# Shaping a nanobody against a bacterial DNA-binding protein

The target is a DNA-binding protein from Gammaproteobacteria, or possibly one domain of it.

Target sequence: MKIKLSPLEREALLLGLLSEFFSDQVSTGELLRRLRKDMLNMSQEEFSSLVKISRRTLSDIETDKGSQSLSVLGRAFRPFGLKIGLLPRSQQLLKKILEKEFEATDGQGKVK

The binder is a 120-residue nanobody with this starting sequence: EVQLVESGGGVVQPGRSLRLSCAASGFPIEEYWMHWVRQAPGKGLEWIGWIFSPGLTDYNPSLKSLVTISRDDSTNTLYLQMNSLRAEDTAIYYCARTYFFTTYTDNGYWGKGTLVTVSS

Computed backbone of the complex, before any changes:
Amino acid sequence: MKIKLSPLEREALLLGLLSEFFSDQVSTGELLRRLRKDMLNMSQEEFSSLVKISRRTLSDIETDKGSQSLSVLGRAFRPFGLKIGLLPRSQQLLKKILEKEFEATDGQGKVK
Amino acid sequence: EVQLVESGGGVVQPGRSLRLSCAASGFPIEEYWMHWVRQAPGKGLEWIGWIFSPGLTDYNPSLKSLVTISRDDSTNTLYLQMNSLRAEDTAIYYCARTYFFTTYTDNGYWGKGTLVTVSS
Repeated sequence: MKIKLSPLEREALLLGLLSEFFSDQVSTGELLRRLRKDMLNMSQEEFSSLVKISRRTLSDIETDKGSQSLSVLGRAFRPFGLKIGLLPRSQQLLKKILEKEFEATDGQGKVK
Repeated sequence: EVQLVESGGGVVQPGRSLRLSCAASGFPIEEYWMHWVRQAPGKGLEWIGWIFSPGLTDYNPSLKSLVTISRDDSTNTLYLQMNSLRAEDTAIYYCARTYFFTTYTDNGYWGKGTLVTVSS
């Protein structure tokens, strides 16, 4: 394995990149490229083989080109524990949803 | 219908080797992060390692020289090879499926475990 990050560093990197993504600071393609390079330290050739898509398809995804199926996008993000889904376009709504979910702790009817 | 079933545990003498198996059903193991974790009697959980592909593995540094994780995608089975077993390796050994390679806690499905007792 070529990854030099500790488990905590890997989690912090993922959270930072997702924060940038939810804030529209990076595109889907940039997110995938950053995850491949910074988290796994893999070339496009190595990563495309890992997730069983062509290198051309991976390049298209990472440069925000083409029209990829949800299945193909899903395979590309699966190693990072991510699935393809819908996010609110409103940043205010997204923030409210995340804050509401954390405020609604599992203390109802159970300790903590 | 997701199931993880560990096997291969039992009583083994110190210094010996043992291979544990984890048969997975309901999902293809090559699509997930698969872990081995153990719990000694009266202790907390101790992470052993994870695998996502033959070229993408990581191990607890204290165990790295003693263990190897592998898998057989055609039989959907995960393996843990353990060598030079000691009494402190006595534990229930679990396999687990997670979505993240950074942590194993509360992220997925666990097997029921298989007991390994290292005793003379």

Numbering is sequential along each chain, not by an antibody scheme. The target's site combines helical residues (Arg10, Leu14, Met39, Leu40, Leu50, Arg78) with loop residues (Met1, Ile3, Met42, Pro79, Phe80, Gly81). The nanobody meets it with its three binding loops, CDR1, CDR2 and CDR3.

All structures and binding effects here are computed predictions rather than experimental measurements. Each trial edits the best design so far, called the baseline, and is compared with it.

## 1. Phe52 to Val and Gly55 to Trp

These CDR2 edits are predicted to impair binding, so the baseline stays. The binder's Phe52 rests against the target's Leu50 and Pro79, while Gly55 grazes the target's Met1. The variant cannot be placed reliably, but valine may be too short to replace the ring, or tryptophan too bulky.

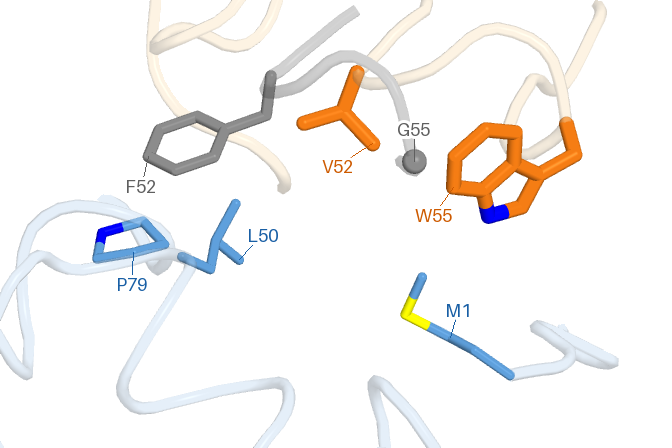
Phe52 to Val and Gly55 to Trp, with old side chains gray, new ones orange, and the target's Met1, Leu50 and Pro79 blue. The close-ups each come from a single predicted structure, whose polar contacts are dashed; the text counts only contacts that most of the models share.

## 2. Leu56 to Ile and Thr57 to Ile

This pair is predicted to be roughly neutral and is not kept. In CDR2, Leu56 nestles among the target's Ile3, Leu40 and Met42, and Thr57 brushes its Met1. Isoleucine preserves leucine's hydrophobic character, which may explain the tolerance, although the variant's pose is uncertain.

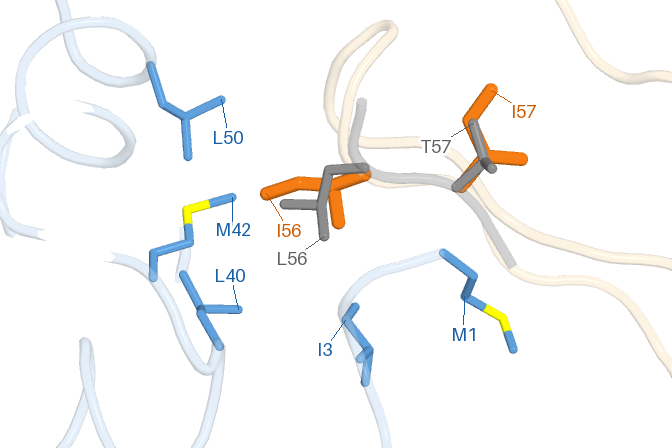
Leu56 to Ile and Thr57 to Ile, with the target's Met1, Ile3, Leu40 and Met42.

## 3. Trp33 to Tyr and Gly55 to Ser

Together these edits are predicted to boost binding greatly, and both enter the baseline. Like tryptophan, Tyr33 in CDR1 lies against the target's Pro79 and hydrogen-bonds to its backbone. Ser55 only skims the target's Met42 and Leu50. The target's Arg78 gains contact with the binder's Phe52 and loses its salt bridge to the binder's Glu31. The smaller ring may let the loops settle better, but neither edit is tested alone.

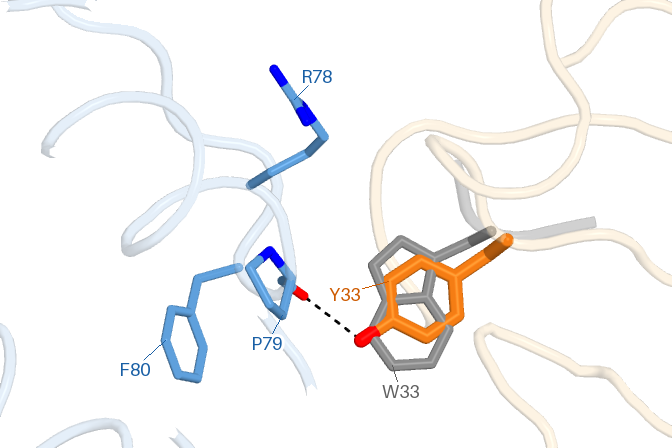
Trp33 to Tyr, with the target's Arg78, Pro79 and Phe80.

## 4. Phe52 to Thr and Phe101 to Trp

The combination is predicted to be severely damaging and is dropped. In the baseline, Phe52 covers the target's Leu50, Arg78 and Pro79, while Phe101 in CDR3 meets its Arg10, Met39 and Leu40. No dependable pose emerges. Threonine may leave a gap, and tryptophan may crowd its neighbors.

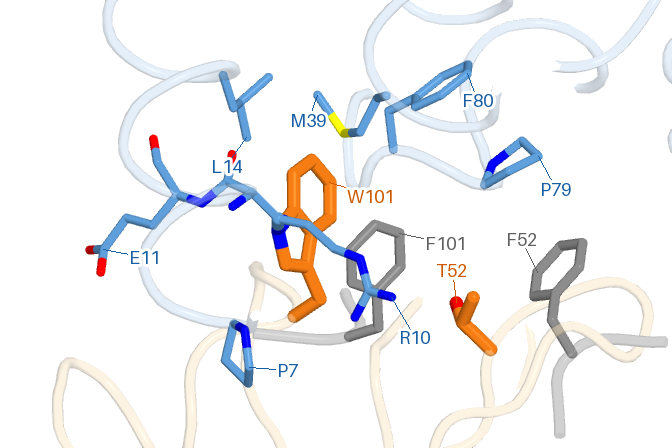
Phe101 to Trp and Phe52 to Thr, with target residues including Arg10, Met39 and Pro79.

## 5. Phe52 to Met and Ser53 to Gly

These edits are predicted to destabilize the complex greatly, leaving the baseline unchanged. Phe52 again loses its ring, and Ser53, which lightly touches the target's Leu50, loses its side chain. The new contacts are uncertain. Methionine lacks a flat face to lay against proline, and glycine may loosen CDR2.

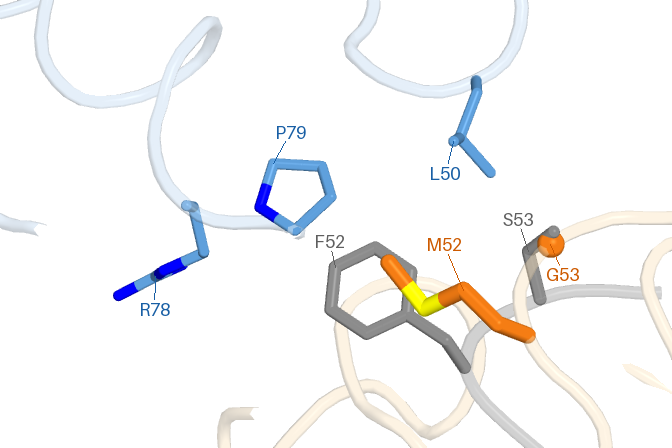
Phe52 to Met and Ser53 to Gly, with the target's Leu50, Arg78 and Pro79.

## 6. Phe52 to Tyr

This edit is predicted to improve binding and is carried forward. Tyr52 stays against the target's Leu50 and Pro79 but leaves its Arg78, and the binder's Thr102 parts from the target's Glu11. Keeping the ring plausibly preserves the fit, but the contacts do not explain why the added hydroxyl helps.

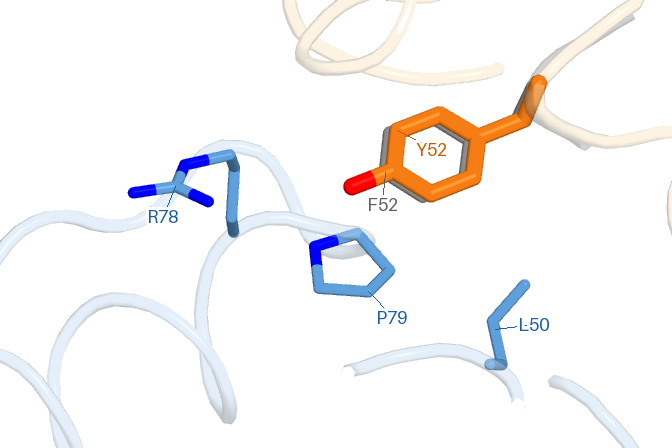
Phe52 to Tyr, with the target's Leu50, Arg78 and Pro79.

## 7. Phe101 to Lys

Lysine here is predicted to diminish binding and is set aside. Phe101 contacts the target's Arg10, Met39 and Leu40, with a backbone hydrogen bond to Arg10. Lys101 retains only the packing against Arg10, bringing like charges together, and the pose shifts. Repulsion and lost hydrophobic contact probably both contribute.

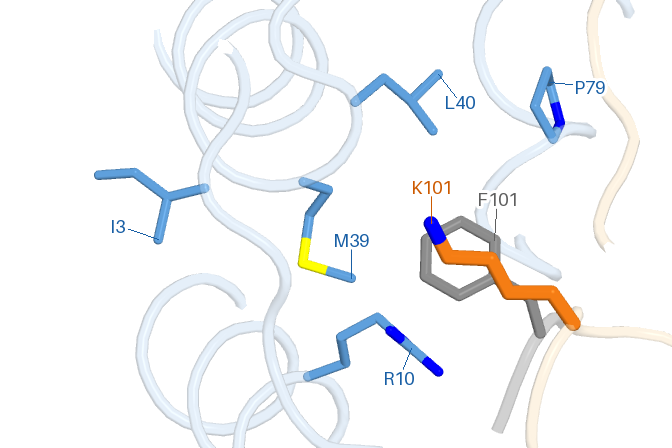
Phe101 to Lys, with the target's Arg10, Met39 and Leu40.

## 8. Ser55 to Asp and Leu56 to Gln

The pair is predicted to be strongly deleterious, so the baseline holds. Leu56 reaches the target's Met1, Leu40, Met42 and Leu50, whereas Gln56 keeps only Met42. Ser55 just reaches the target's Leu50, and Asp55 finds no lasting partner. Polar glutamine likely suits this oily patch poorly, though aspartate may add to the cost.

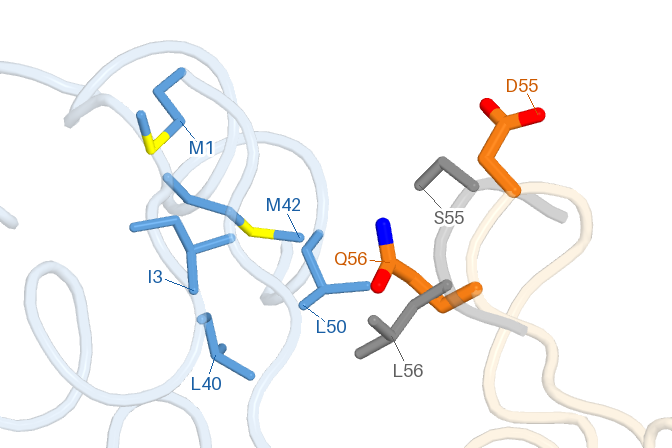
Leu56 to Gln and Ser55 to Asp, with the target's Leu40, Met42 and Leu50.

## 9. Tyr52 to Glu and Phe101 to Ala

These edits are predicted to impair binding severely and are discarded. They remove the ring lying on the target's Leu50 and Pro79 and the ring beside its Arg10, Met39 and Leu40. The variant has no trustworthy pose, but neither charged glutamate nor tiny alanine seems able to replace that nonpolar surface.

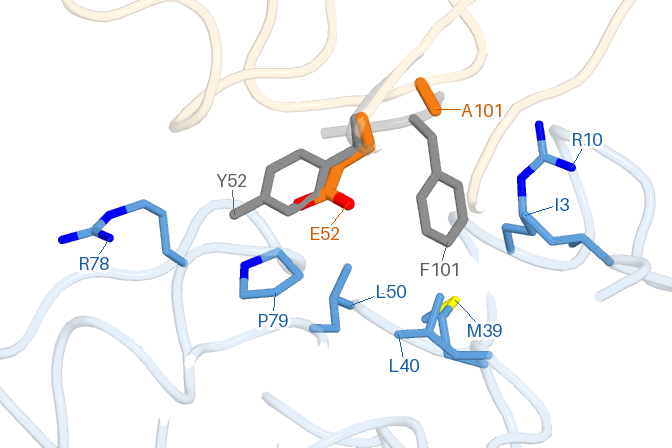
Phe101 to Ala and Tyr52 to Glu, laid onto the earlier design's pose, with the target's Arg10, Met39, Leu50 and Pro79.

## 10. Tyr33 to Ile

On its own, this edit is predicted to destabilize the complex greatly, so Tyr33 stays. Isoleucine loses the hydrogen bond to the backbone of the target's Pro79 and hardly reaches that residue. The pose shifts, bringing the binder's Phe101 against the target's Phe80. Position 33 appears to need both reach and a hydrogen-bond donor.

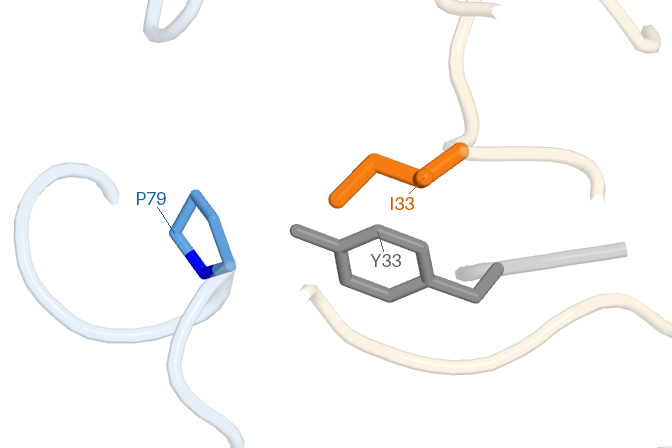
Tyr33 to Ile, with the target's Pro79.

## 11. Asp58 to Glu and Phe101 to Met

This pair is predicted to be highly advantageous, and both edits join the baseline. In CDR2, Asp58 only grazes the target's Arg10 at this stage, while the longer Glu58 forms a salt bridge with it. Met101 keeps contact with the target's Arg10 and Met39, trades Leu40 for Ile3, and loses the backbone hydrogen bond. Better charge pairing and a flexible hydrophobic side chain may both help.

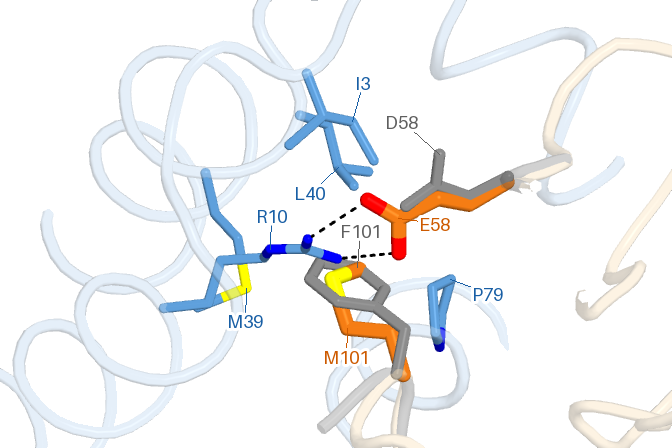
Phe101 to Met and Asp58 to Glu, with the target's Ile3, Arg10, Met39 and Leu40.

## 12. Leu56 to Ile and Phe100 to Ile

The two isoleucines are predicted to diminish binding sharply and are not kept. Ile56 holds the target's Met42 and Leu50 but loses Ile3 and Leu40. In CDR3, Ile100 keeps the target's Leu14 and Phe80 but loses Met39. New contacts from the binder's Met101 do not compensate. Since Ile56 appears tolerated in trial 2, losing Phe100 may matter more, although the surrounding sequence differs.

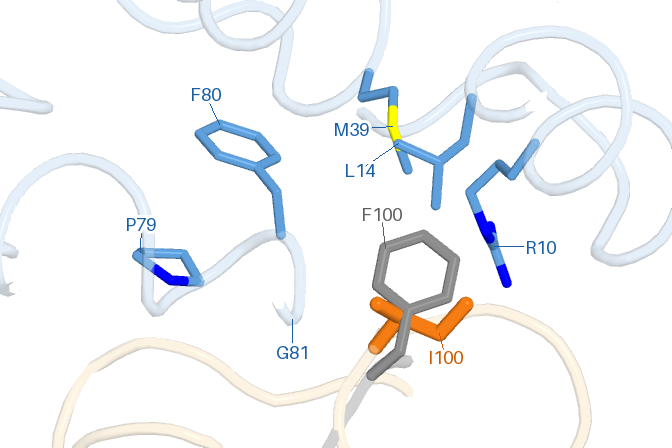
Phe100 to Ile, with the target's Leu14, Met39 and Phe80.

## 13. Leu56 to Asp and Tyr99 to His

These edits are predicted to be very damaging, and the baseline stands. The variant's contacts are unresolved, but aspartate would put a charge where Leu56 meets the target's Ile3, Leu40, Met42 and Leu50. Tyr99 in CDR3 bonds backbone to backbone with the target's Gly81, which histidine could also do, so aspartate is the likelier cause.

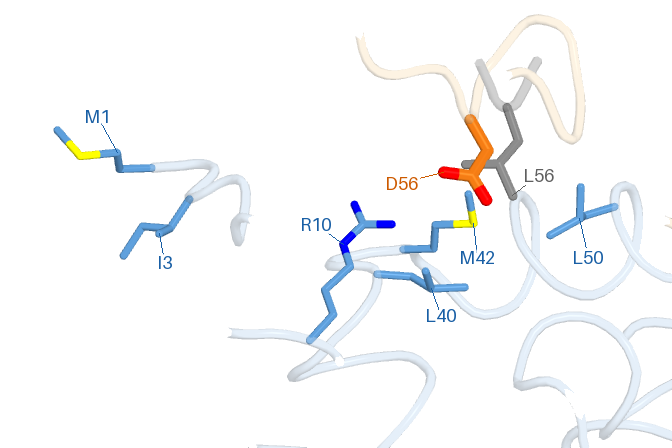
Leu56 to Asp, with the target's Ile3, Leu40, Met42 and Leu50.

## 14. Glu31 to Asp and Glu58 to Asp

Shortening both acids is predicted to be deleterious, so the glutamates remain. Asp31 in CDR1 keeps its contact with the target's Arg78 and adds a salt bridge, while Asp58 still pairs with the target's Arg10. These contacts do not explain the loss, a reminder that an extra salt bridge need not mean a better design.

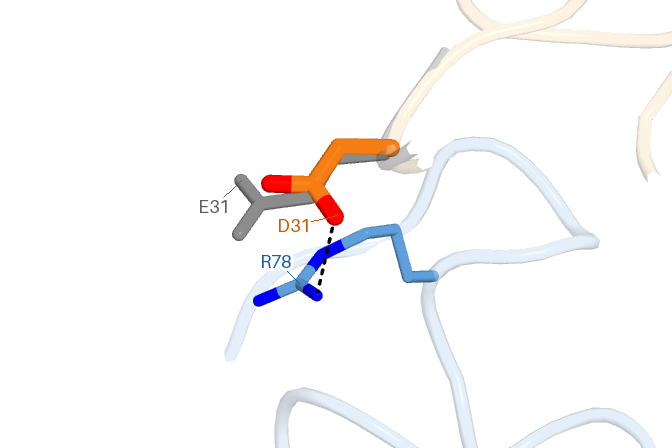
Glu31 to Asp, with the target's Arg78.

## 15. Tyr52 to Phe and Leu56 to Thr

This combination is predicted to impair binding and is dropped. Phe52 regains the target's Arg78 but reverses the favorable edit of trial 6. Thr56 touches the target's Met1 and Leu50, giving up Ile3, Leu40 and Met42. Threonine is probably too small and polar for this patch.

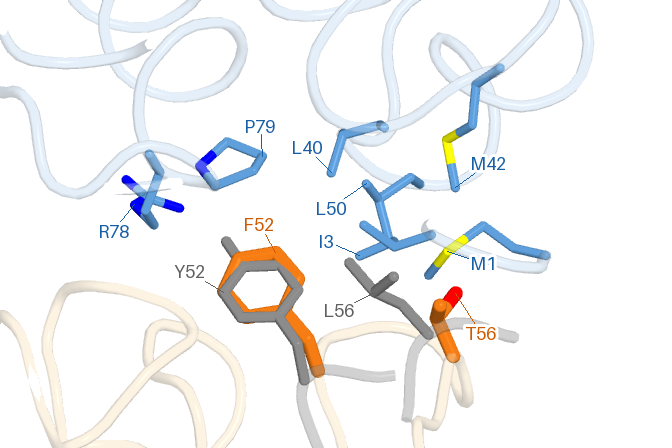
Leu56 to Thr and Tyr52 to Phe, with the target's Met1, Leu40, Leu50 and Arg78.

## 16. Trp50 to Val

The edit is predicted to destabilize the complex, so tryptophan stays. The binder's Trp50 in CDR2 leans on the target's Ile3, whereas valine makes no consistent contact. Although the binder's Phe100 and Met101 gain interactions with the target's Arg10, these apparently cannot make up for the large ring.

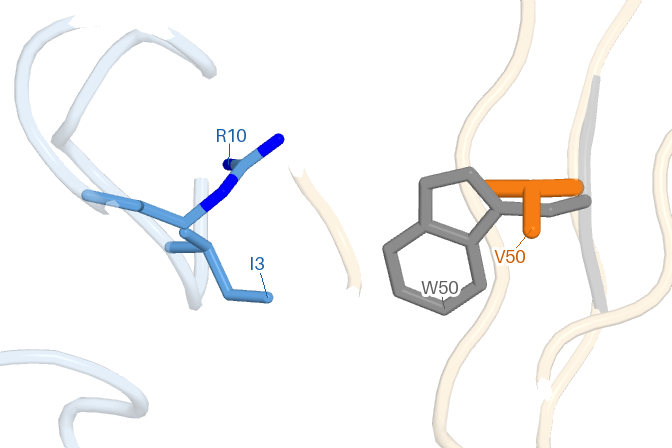
Trp50 to Val, with the target's Ile3 and Arg10.

## 17. Tyr33 to His and Ser53 to Lys

Together these edits are predicted to diminish binding greatly, and neither is kept. His33 still lies against the target's Pro79 but loses the hydrogen bond. Lys53 presses on the target's Leu50, which the binder's Tyr52 no longer touches. CDR3 gains interactions with the target's Arg10 and Leu40 while losing Ile3. The missing bond and competition for Leu50 are both plausible causes.

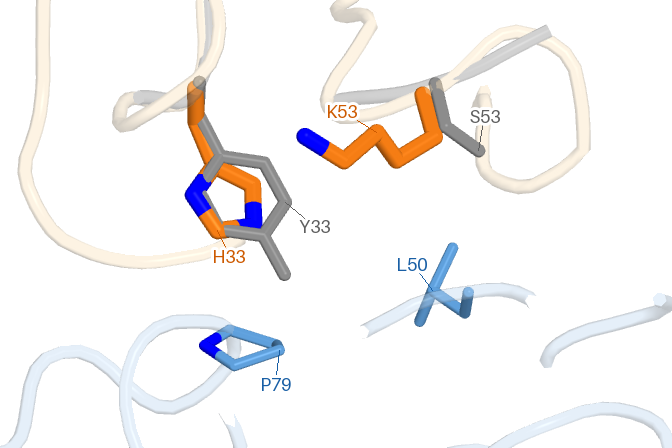
Tyr33 to His and Ser53 to Lys, with the target's Leu50 and Pro79.

## The best design and what the target wants

The best design comes from trial 11 and is predicted to bind far better than the start. It carries Trp33 to Tyr, Phe52 to Tyr, Gly55 to Ser, Asp58 to Glu and Phe101 to Met, and its interface is modelled with confidence.

Final sequence: EVQLVESGGGVVQPGRSLRLSCAASGFPIEEYYMHWVRQAPGKGLEWIGWIYSPSLTEYNPSLKSLVTISRDDSTNTLYLQMNSLRAEDTAIYYCARTYFMTTYTDNGYWGKGTLVTVSS

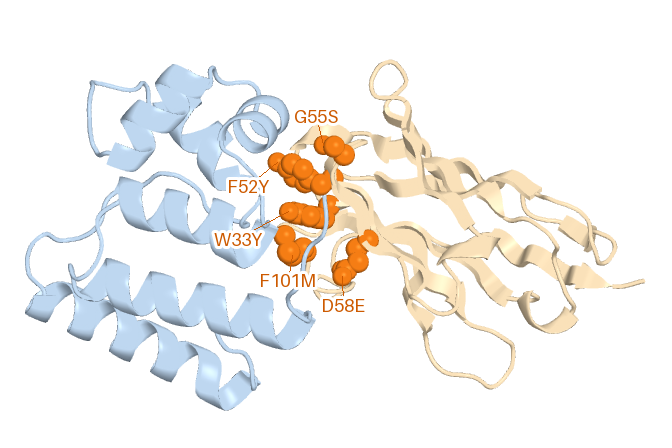
The final complex, with the target pale blue, the binder pale orange, and side chains that differ from the start as orange spheres.

The predictions favor aromatic rings around the target's Pro79: tyrosine at binder position 33, where it also hydrogen-bonds to the backbone, and tyrosine at 52. For the target's hydrophobic surface they favor the binder's Trp50 against Ile3, Leu56 among Ile3, Leu40, Met42 and Leu50, and Phe100 against Leu14, Met39 and Phe80. Near the target's Arg10 they favor the binder's acidic Glu58 together with flexible, nonpolar Met101, while Tyr99 supplies a backbone bond to the target's Gly81.

They disfavor losing the rings at binder positions 50, 52 and 100, losing the hydrogen bond at 33, placing polar or charged residues at 56, and putting a positive charge at 101. The evidence is most direct at 33, 50, 52 and 101, where single edits are tested, while the other preferences are inferred from pairs.